The target was an anti-sigma factor antagonist from Bacillota, a type of protein that helps regulate bacterial transcription. Its site was a mostly helical surface, with nonpolar side chains bordered by a polar loop and several arginines.

Target sequence: MPVNCTEEERRLTAAVTGELDHHGAKAVMEELDRRIDAALPRELTLDLEGLTFTDSSGIAVLLRAHRRMGQVRGAMRVINTPGQAEKVFRAAGLQRIIRFE

Starting sequence of the 63-residue minibinder: SVKEELYEYINTKKTIEELISELKGFKLGIKSSEKGPDYEEELEEYKEVYEYIKKLIKKRKNQ

In silico complex, binder last:
């Protein structure tokens, strides 16, 4: 269970824990798609405090979630990005596309 | 540029296994984005990085 989602009104929070690599990325993408499609949230918060490792698979997850939120006309932000993951996402230029806090 | 920063990132990978993992991740990202224009510029650079990783794997297997 690499992602735990909670909903409050029109706000979806998804906490990703453990490693986000090519073994787990598809499952995380599918769960986020399912929850976004079901709730049609105005805001998605992706909480990465529990993330211990990521690579380009994490880039893919974030981009897909951002695209899905755009499709439902909501907004996305990412919080608590660990240093290792921040380096990966910065190299991919995600800060120019996605809001990081 | 995003492409140059990604090349530097990929060049930090020390094993073929790490490079294969990155190749799969970029493939997934490209596939997930191909139906929308949201990241058109970044997507083209990601495709170039994907091809770079393939070449790097081949080079290292020949060492």
């Amino acid at each position: 269970m690499p992602v735990n989602c909670t909903e409050e009104e029109r706000r979806l929070t998804a906490a990703v824990t453990g490693e986000l690599d090519h073994h787990g990325a598809k499952a995380v993408m599918e769960e986020l798609d399912r929850r976004i499609d079901a709730a049609l949230p105005r805001e998605l918060t992706l909480d990465l405090e529990g993330l211990t490792f990521t690579d380009s698979s994490g880039i893919a997850v974030l981009l897909r979630a951002h695209r899905r939120m755009g499709q439902v006309r909501g907004a996305m932000r990412v919080i608590n990005t660990p240093g290792q993951a921040e380096k990966v996402f910065r190299a991919a230029g995600l800060q120019r596309i996605i809001r990081f806090e | 540029s995003v492409k140059e920063e990604l090349y530097e990132y990929i060049n930090t990978k020390k094993t073929i296994e790490e490079l294969i993992s990155e190749l799969k991740g970029f493939k997934l990202g490209i596939k997930s984005s191909e139906k929308g224009p949201d990241y058109e510029e970044e997507l083209e650079e990601y495709k170039e990085v994907y091809e770079y990783i393939k070449k790097l794997i081949k080079k290292r297997k020949n060492q």

At the outset, the binder's first helix lay against target Val88, Ala91 and Ala92. Its second helix ran from target His22, Asp55 and Ser56 toward Arg64 and Arg67, while the following loop and third helix covered target Leu63 and Ile97. All structures and binding effects described here were predicted by a model, and experiments might show otherwise.

The first trial changed binder Ser21 to Asn and Ser32 to Glu, and came out ahead in the prediction. Ser32, in the second helix, had rested against target Arg64 and hydrogen-bonded through its backbone to Arg67. Glutamate formed salt bridges with both arginines and also touched Ala60. Asn21, meanwhile, lost the serine's hydrogen bond to target Asp55. Charge pairing was the likelier source of the gain, although the mutations were not tested separately. Both were carried forward.

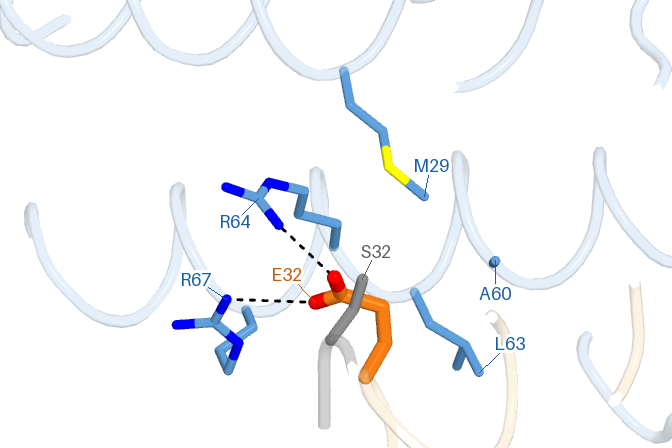
Binder Ser32 to Glu, with the old side chain gray, the new one orange, and target Met29, Ala60, Leu63, Arg64 and Arg67 blue. These views use one predicted model apiece and draw its polar contacts as dashes; a bond that most other predictions lack is treated as absent in the text.

In the second trial, binder Leu6 to Phe and Lys35 to Val left the variant far behind the best design so far in the prediction. Leu6, in the first helix, had fitted against target Ala91 and Ala92, whereas the larger ring traded Ala91 for Ile59. Lys35, in the second helix, had leaned on target Arg67 despite their like charges, and valine made no lasting contact. Relieving that repulsion apparently could not offset the disturbed packing.

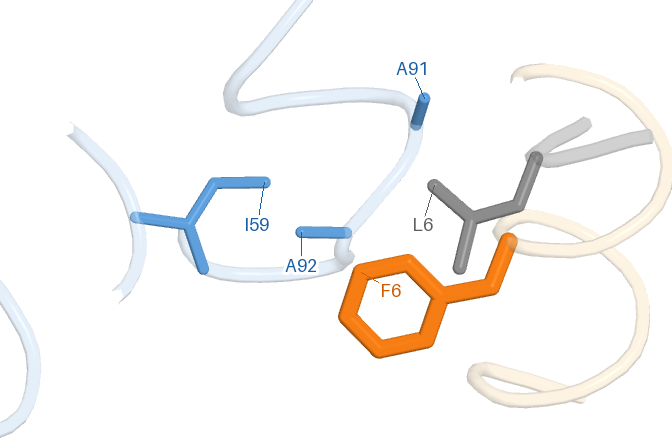
Binder Leu6 to Phe beside target Ile59, Ala91 and Ala92.

The third trial returned binder Asn21 to Ser and changed Gly36 to Gln. The prediction put it far ahead. Serine recovered its hydrogen bond to target Asp55. In the binder's loop, Gly36 had only grazed target Arg67, but glutamine had the length to reach Ile97, and nearby binder Asp38 gained a salt bridge to target Arg96. Either mutation could have supplied the benefit, and both were kept.

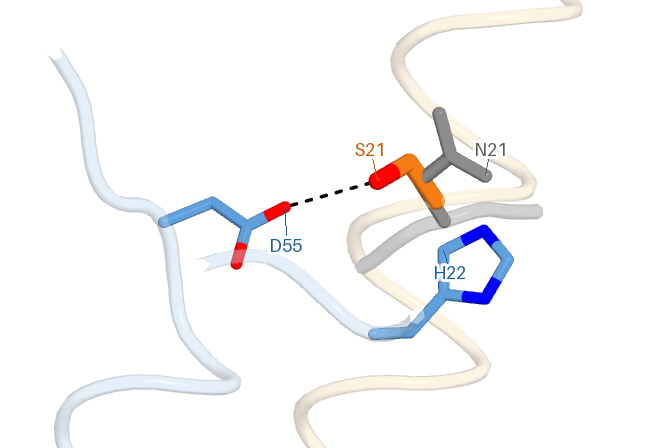
Binder Asn21 to Ser with target His22 and Asp55.

Binder Gly25 to Asn and Gln36 to Tyr, the fourth trial, came out far behind in the prediction. Gly25 had sat in the second helix just within reach of target Ser56 and Ser57, and Gln36 had lain on target Ile97. Both mutations added bulk, but the variant could not be placed reliably on the target, so no new contacts could explain the loss.

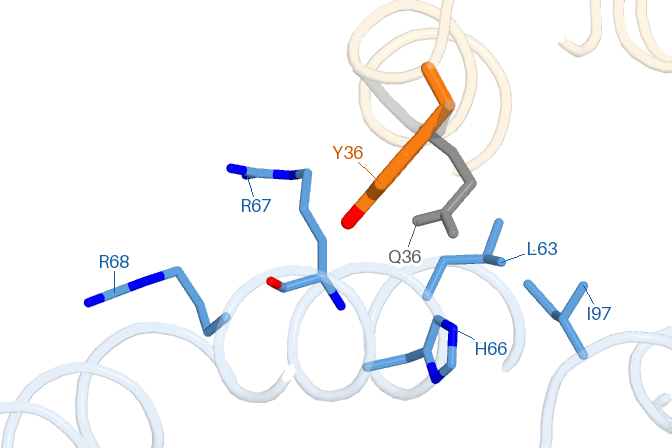
Binder Gln36 to Tyr, overlaid on the earlier design's pose, near target Leu63, His66, Arg67 and Ile97.

The fifth trial made a single mutation, binder Gly29 to Leu, which moved the design ahead in the prediction. Glycine had scarcely met target Ala60 and Leu63, whereas leucine settled against Ile59 and Ala60. Neighboring binder Leu28 also regained contact with target Met29 and Ala60, although the Ser21 hydrogen bond disappeared. Leucine probably helped by covering nonpolar surface, and may also have steadied the second helix. It was retained.

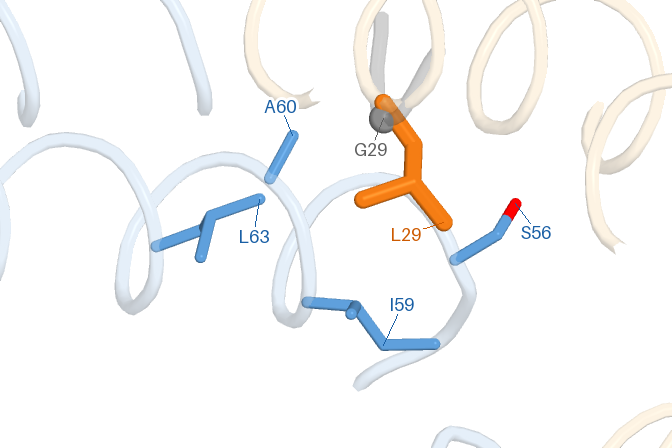
Binder Gly29 to Leu among target Ser56, Ile59, Ala60 and Leu63.

With binder Tyr9 to Phe and Tyr46 to Thr, the sixth trial fell far behind in the prediction. Phe9 preserved the first helix's contact with target Val88 and added one with Asp55. In the third helix, Tyr46 had both touched target Ala92 and hydrogen-bonded to its backbone, and the much shorter threonine did neither. That lost reach seemed the more likely cause.

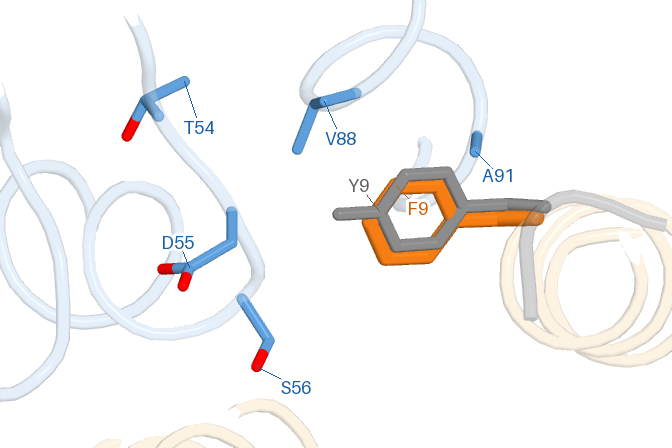
Binder Tyr9 to Phe near target Asp55, Ser56, Val88 and Ala91.

The seventh trial paired binder Leu6 to Phe with Tyr39 to Ile and came out behind in the prediction. Isoleucine maintained the loop tyrosine's contacts with target Leu63 and Ile97. Phe6 reached target Ile59, this time keeping both Ala91 and Ala92. The contacts offered no clear explanation, though a second setback involving Phe6 suggested that its ring fitted less well than leucine.

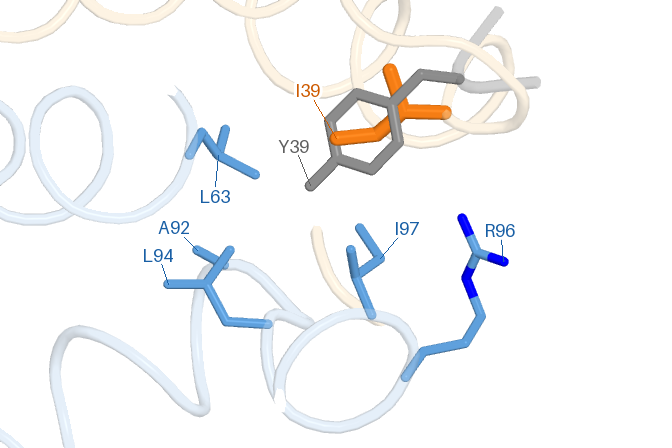
Binder Tyr39 to Ile with target Leu63, Ala92, Leu94 and Ile97.

For the eighth trial, binder Leu28 to Ala and Asp38 to Leu, the predicted result was far behind. Leu28 had covered target Met29 and Ala60 from the second helix, and loop residue Asp38 had made a backbone hydrogen bond to target Arg96. The binder now adopted another orientation, with Ala28 against target His22 and Leu38 just brushing Arg64. The original side chains may have helped hold it in register.

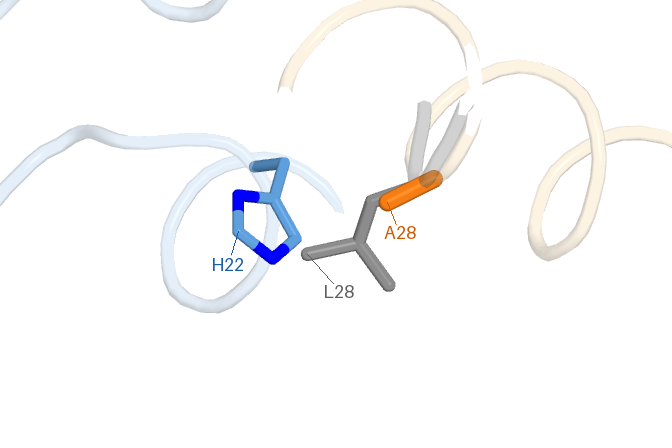
Binder Leu28 to Ala near target His22, with the old binder overlaid on the new pose.

Changing binder Leu29 to Gln and Asp38 to Glu put the ninth trial far behind in the prediction. Glu38 kept the backbone hydrogen bond to target Arg96 and added contact with Ile97. Gln29 still met target Ile59 but lost Ala60, and binder Leu28 came away from target Met29 and Ala60. A polar amide was probably a poor substitute for leucine on this nonpolar patch.

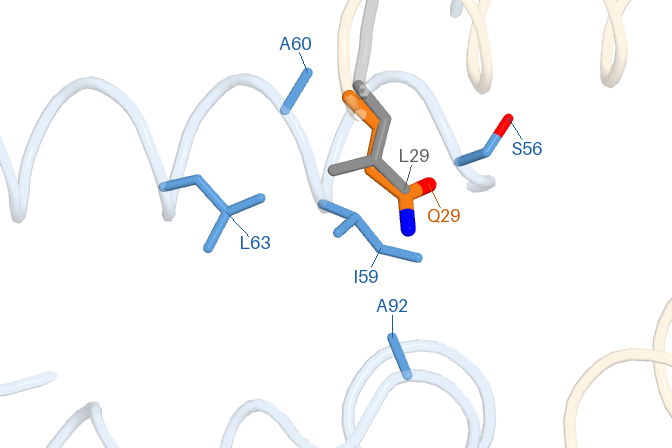
Binder Leu29 to Gln beside target Ile59, Ala60 and Leu63.

The tenth trial, binder Tyr39 to Leu and Lys59 to Glu, finished about level in the prediction and was not adopted. Leucine touched target Leu63 and Ile97 as tyrosine had, suggesting that this contact did not require an aromatic ring. Binder position 59, in the third helix, had no persistent contact with the target whichever charge it carried.

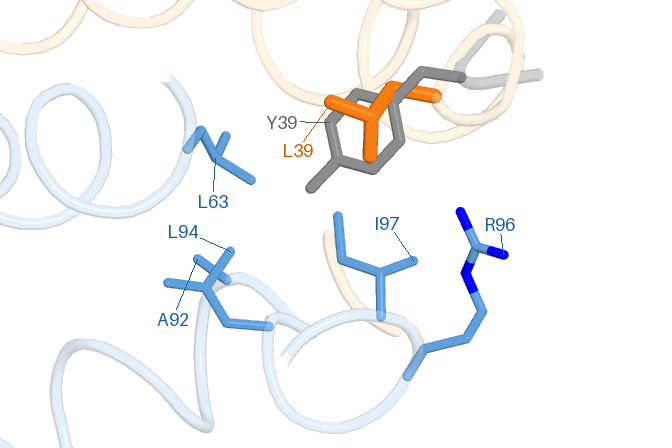
Binder Tyr39 to Leu with target Leu63, Ala92, Leu94 and Ile97.

In the eleventh trial, binder Glu5 to Asp and Gln36 to Trp came out behind in the prediction. The shorter acid in the first helix still touched target Ala91. Tryptophan, however, lay against target Arg67 and Gln71 instead of Leu63 and Ile97, and binder Asp38 lost its backbone hydrogen bond to target Arg96. The indole may have been too large for the space glutamine occupied.

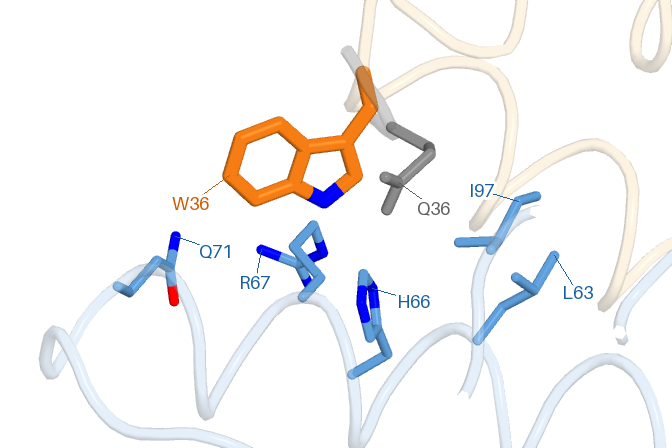
Binder Gln36 to Trp among target Leu63, Arg67, Gln71 and Ile97.

The twelfth trial combined binder Lys24 to Asp with Gly25 to Asn, and the prediction was roughly a tie. Asp24 touched target His22 as lysine had. Asn25 hydrogen-bonded to target His22 and Asp55 and pressed against Ser56 and Ser57, but binder Glu22 lost part of its hydrogen bonding to Ser56. New polar contacts seemed simply to replace old ones, and neither mutation was kept. The tolerance of Asn25 here cast suspicion on Tyr36 in the fourth trial, though the surrounding sequence differed.

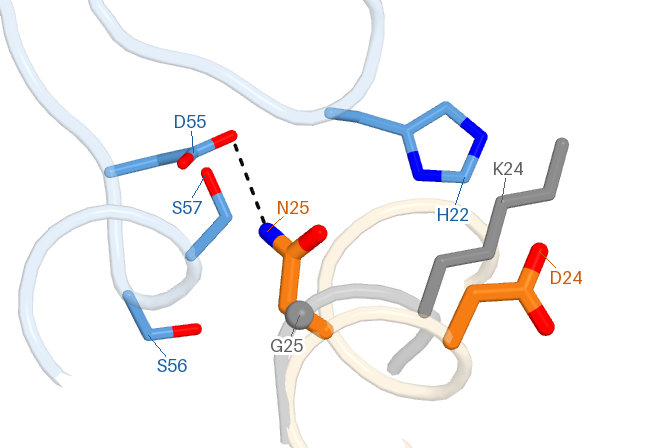
Binder Lys24 to Asp and Gly25 to Asn with target His22, Asp55, Ser56 and Ser57.

Binder Leu6 to Gln and Glu32 to Trp sent the thirteenth trial far behind in the prediction. Gln6 gave up leucine's hold on target Ala91 and Ala92. Trp32 lay against target Leu63 and Arg67 but could not replace the salt bridges to Arg64 and Arg67. The binder shifted, and its Phe26 and Leu28 lost contacts too, plausibly because a nonpolar anchor and a charged one had been removed together.

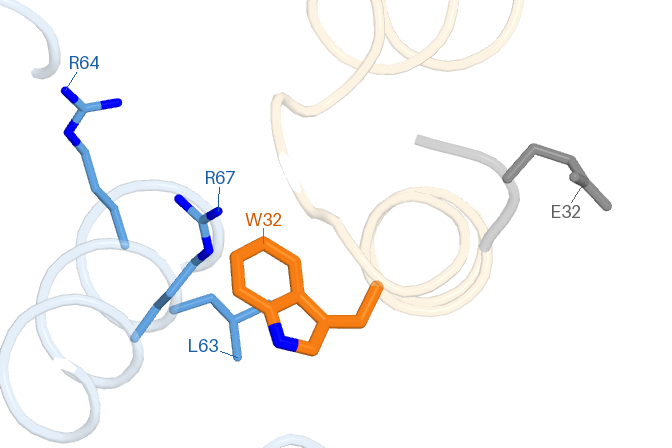
Binder Glu32 to Trp near target Leu63, Arg64 and Arg67, with the old binder overlaid on the new pose.

The fourteenth trial changed binder Asp38 to Ser and Glu42 to Gln, and landed behind in the prediction. Ser38 lost the backbone hydrogen bond to target Arg96. Glu42 had formed a salt bridge to the same arginine from the third helix, whereas glutamine only skimmed target Ala92, Gly93 and Ile97. The result suggested a preference for negative charge here, without showing which acid mattered more.

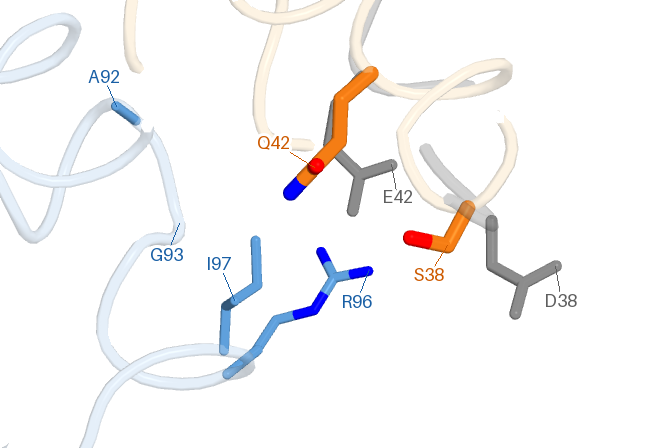
Binder Asp38 to Ser and Glu42 to Gln with target Ala92, Gly93, Arg96 and Ile97.

The fifteenth trial, binder Val2 to Ala and Glu5 to Ser, trailed far behind in the prediction. These first-helix residues had rested on target Ala92 and Ala91, respectively. The variant docked differently, with Ala2 on target Leu63 and Ser5 hydrogen-bonded to the backbone of target Ala92. The smaller side chains perhaps offered too little surface to keep the helix in place.

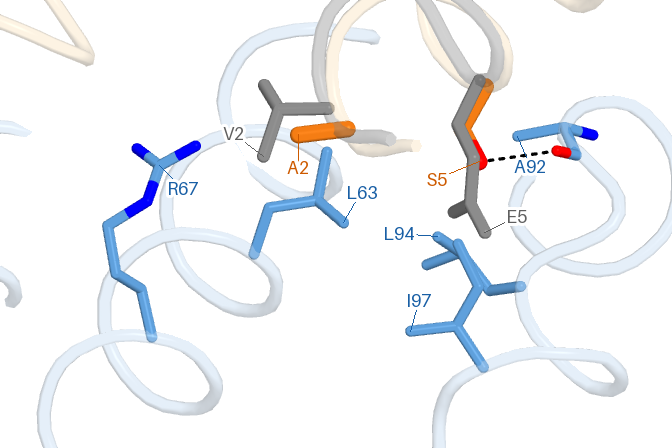
Binder Val2 to Ala and Glu5 to Ser near target Leu63, Ala92 and Ile97, with the old binder overlaid on the new pose.

In the sixteenth trial, binder Glu5 to Trp and Tyr9 to Leu came out far behind in the prediction. Trp5 met target Arg96 in place of Ala91, and Leu9 did not maintain tyrosine's contact with target Val88. Binder Leu6 also lost target Ala92. Together, the mutations appeared to loosen the seating of the first helix.

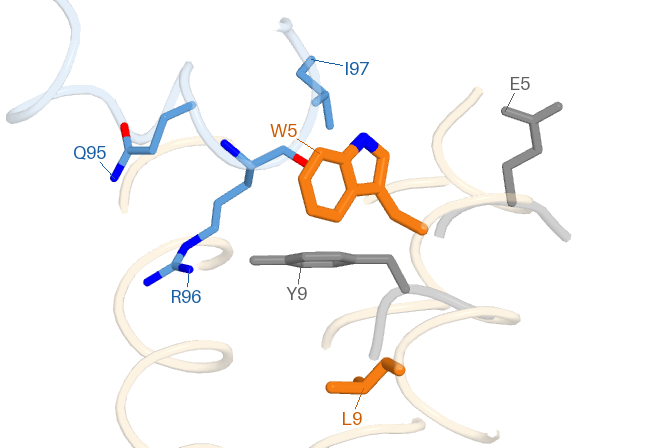
Binder Glu5 to Trp and Tyr9 to Leu with target Gln95, Arg96 and Ile97, the old binder overlaid on the new pose.

The seventeenth trial introduced binder Glu5 to Ile and Glu22 to Asn, and the prediction placed it far behind. Glu5 had touched target Ala91, while Glu22, in the second helix, had hydrogen-bonded to both the side chain and backbone of target Ser56 despite the nearby negative charge of Asp55. The shorter asparagine might have broken that network, but no dependable arrangement of the complex emerged to show it.

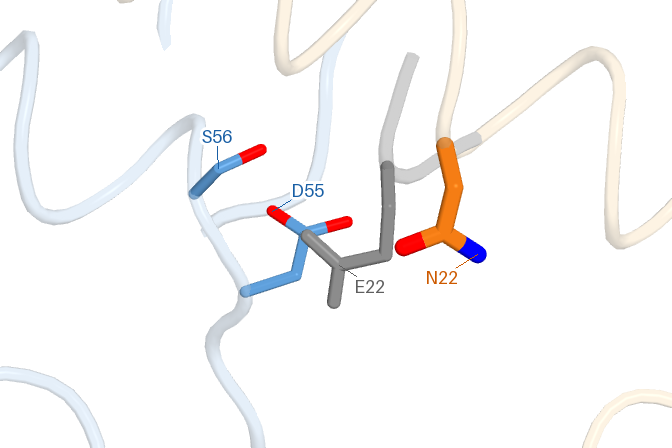
Binder Glu22 to Asn with target Asp55 and Ser56.

The best design overall came from the fifth trial. It carried Gly29 to Leu, Ser32 to Glu and Gly36 to Gln, and came out far ahead of the starting design in the prediction, with a confidently modelled interface.

Final sequence: SVKEELYEYINTKKTIEELISELKGFKLLIKESEKQPDYEEELEEYKEVYEYIKKLIKKRKNQ

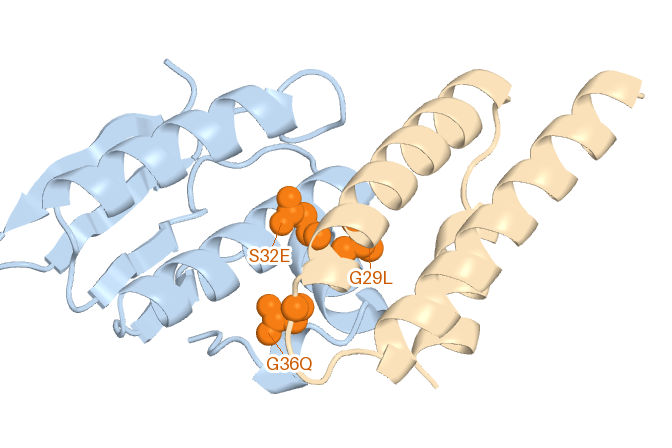
The final complex, with the target pale blue, the binder pale orange, and side chains that differ from the start as orange spheres.

The predictions favored a binder that covered the target's nonpolar surface and matched its polar borders. Leucines at binder positions 28 and 29 suited target Met29, Ile59 and Ala60, with Leu29 the only mutation whose benefit was isolated. Binder Val2, Glu5, Leu6 and Tyr9 fitted the patch around target Val88, Ala91 and Ala92, and binder Tyr46 supplied a long hydrogen bond donor to the Ala92 backbone. Over target Leu63 and Ile97, the favored binder loop had glutamine at 36 and either tyrosine or leucine at 39.

At the borders, the predictions favored binder Glu32 facing target Arg64 and Arg67, acids at binder 38 and 42 near target Arg96, and hydrogen bonding from binder Glu22 to target Ser56. They disfavored variants with large aromatic residues at binder 5, 6, 32 or 36, polar replacements for Leu6 or Leu29, or much smaller side chains at 2, 5, 9, 28, 35 or 46. Because these cautions came from paired mutations, each was less certain for a single position than for the pair tested.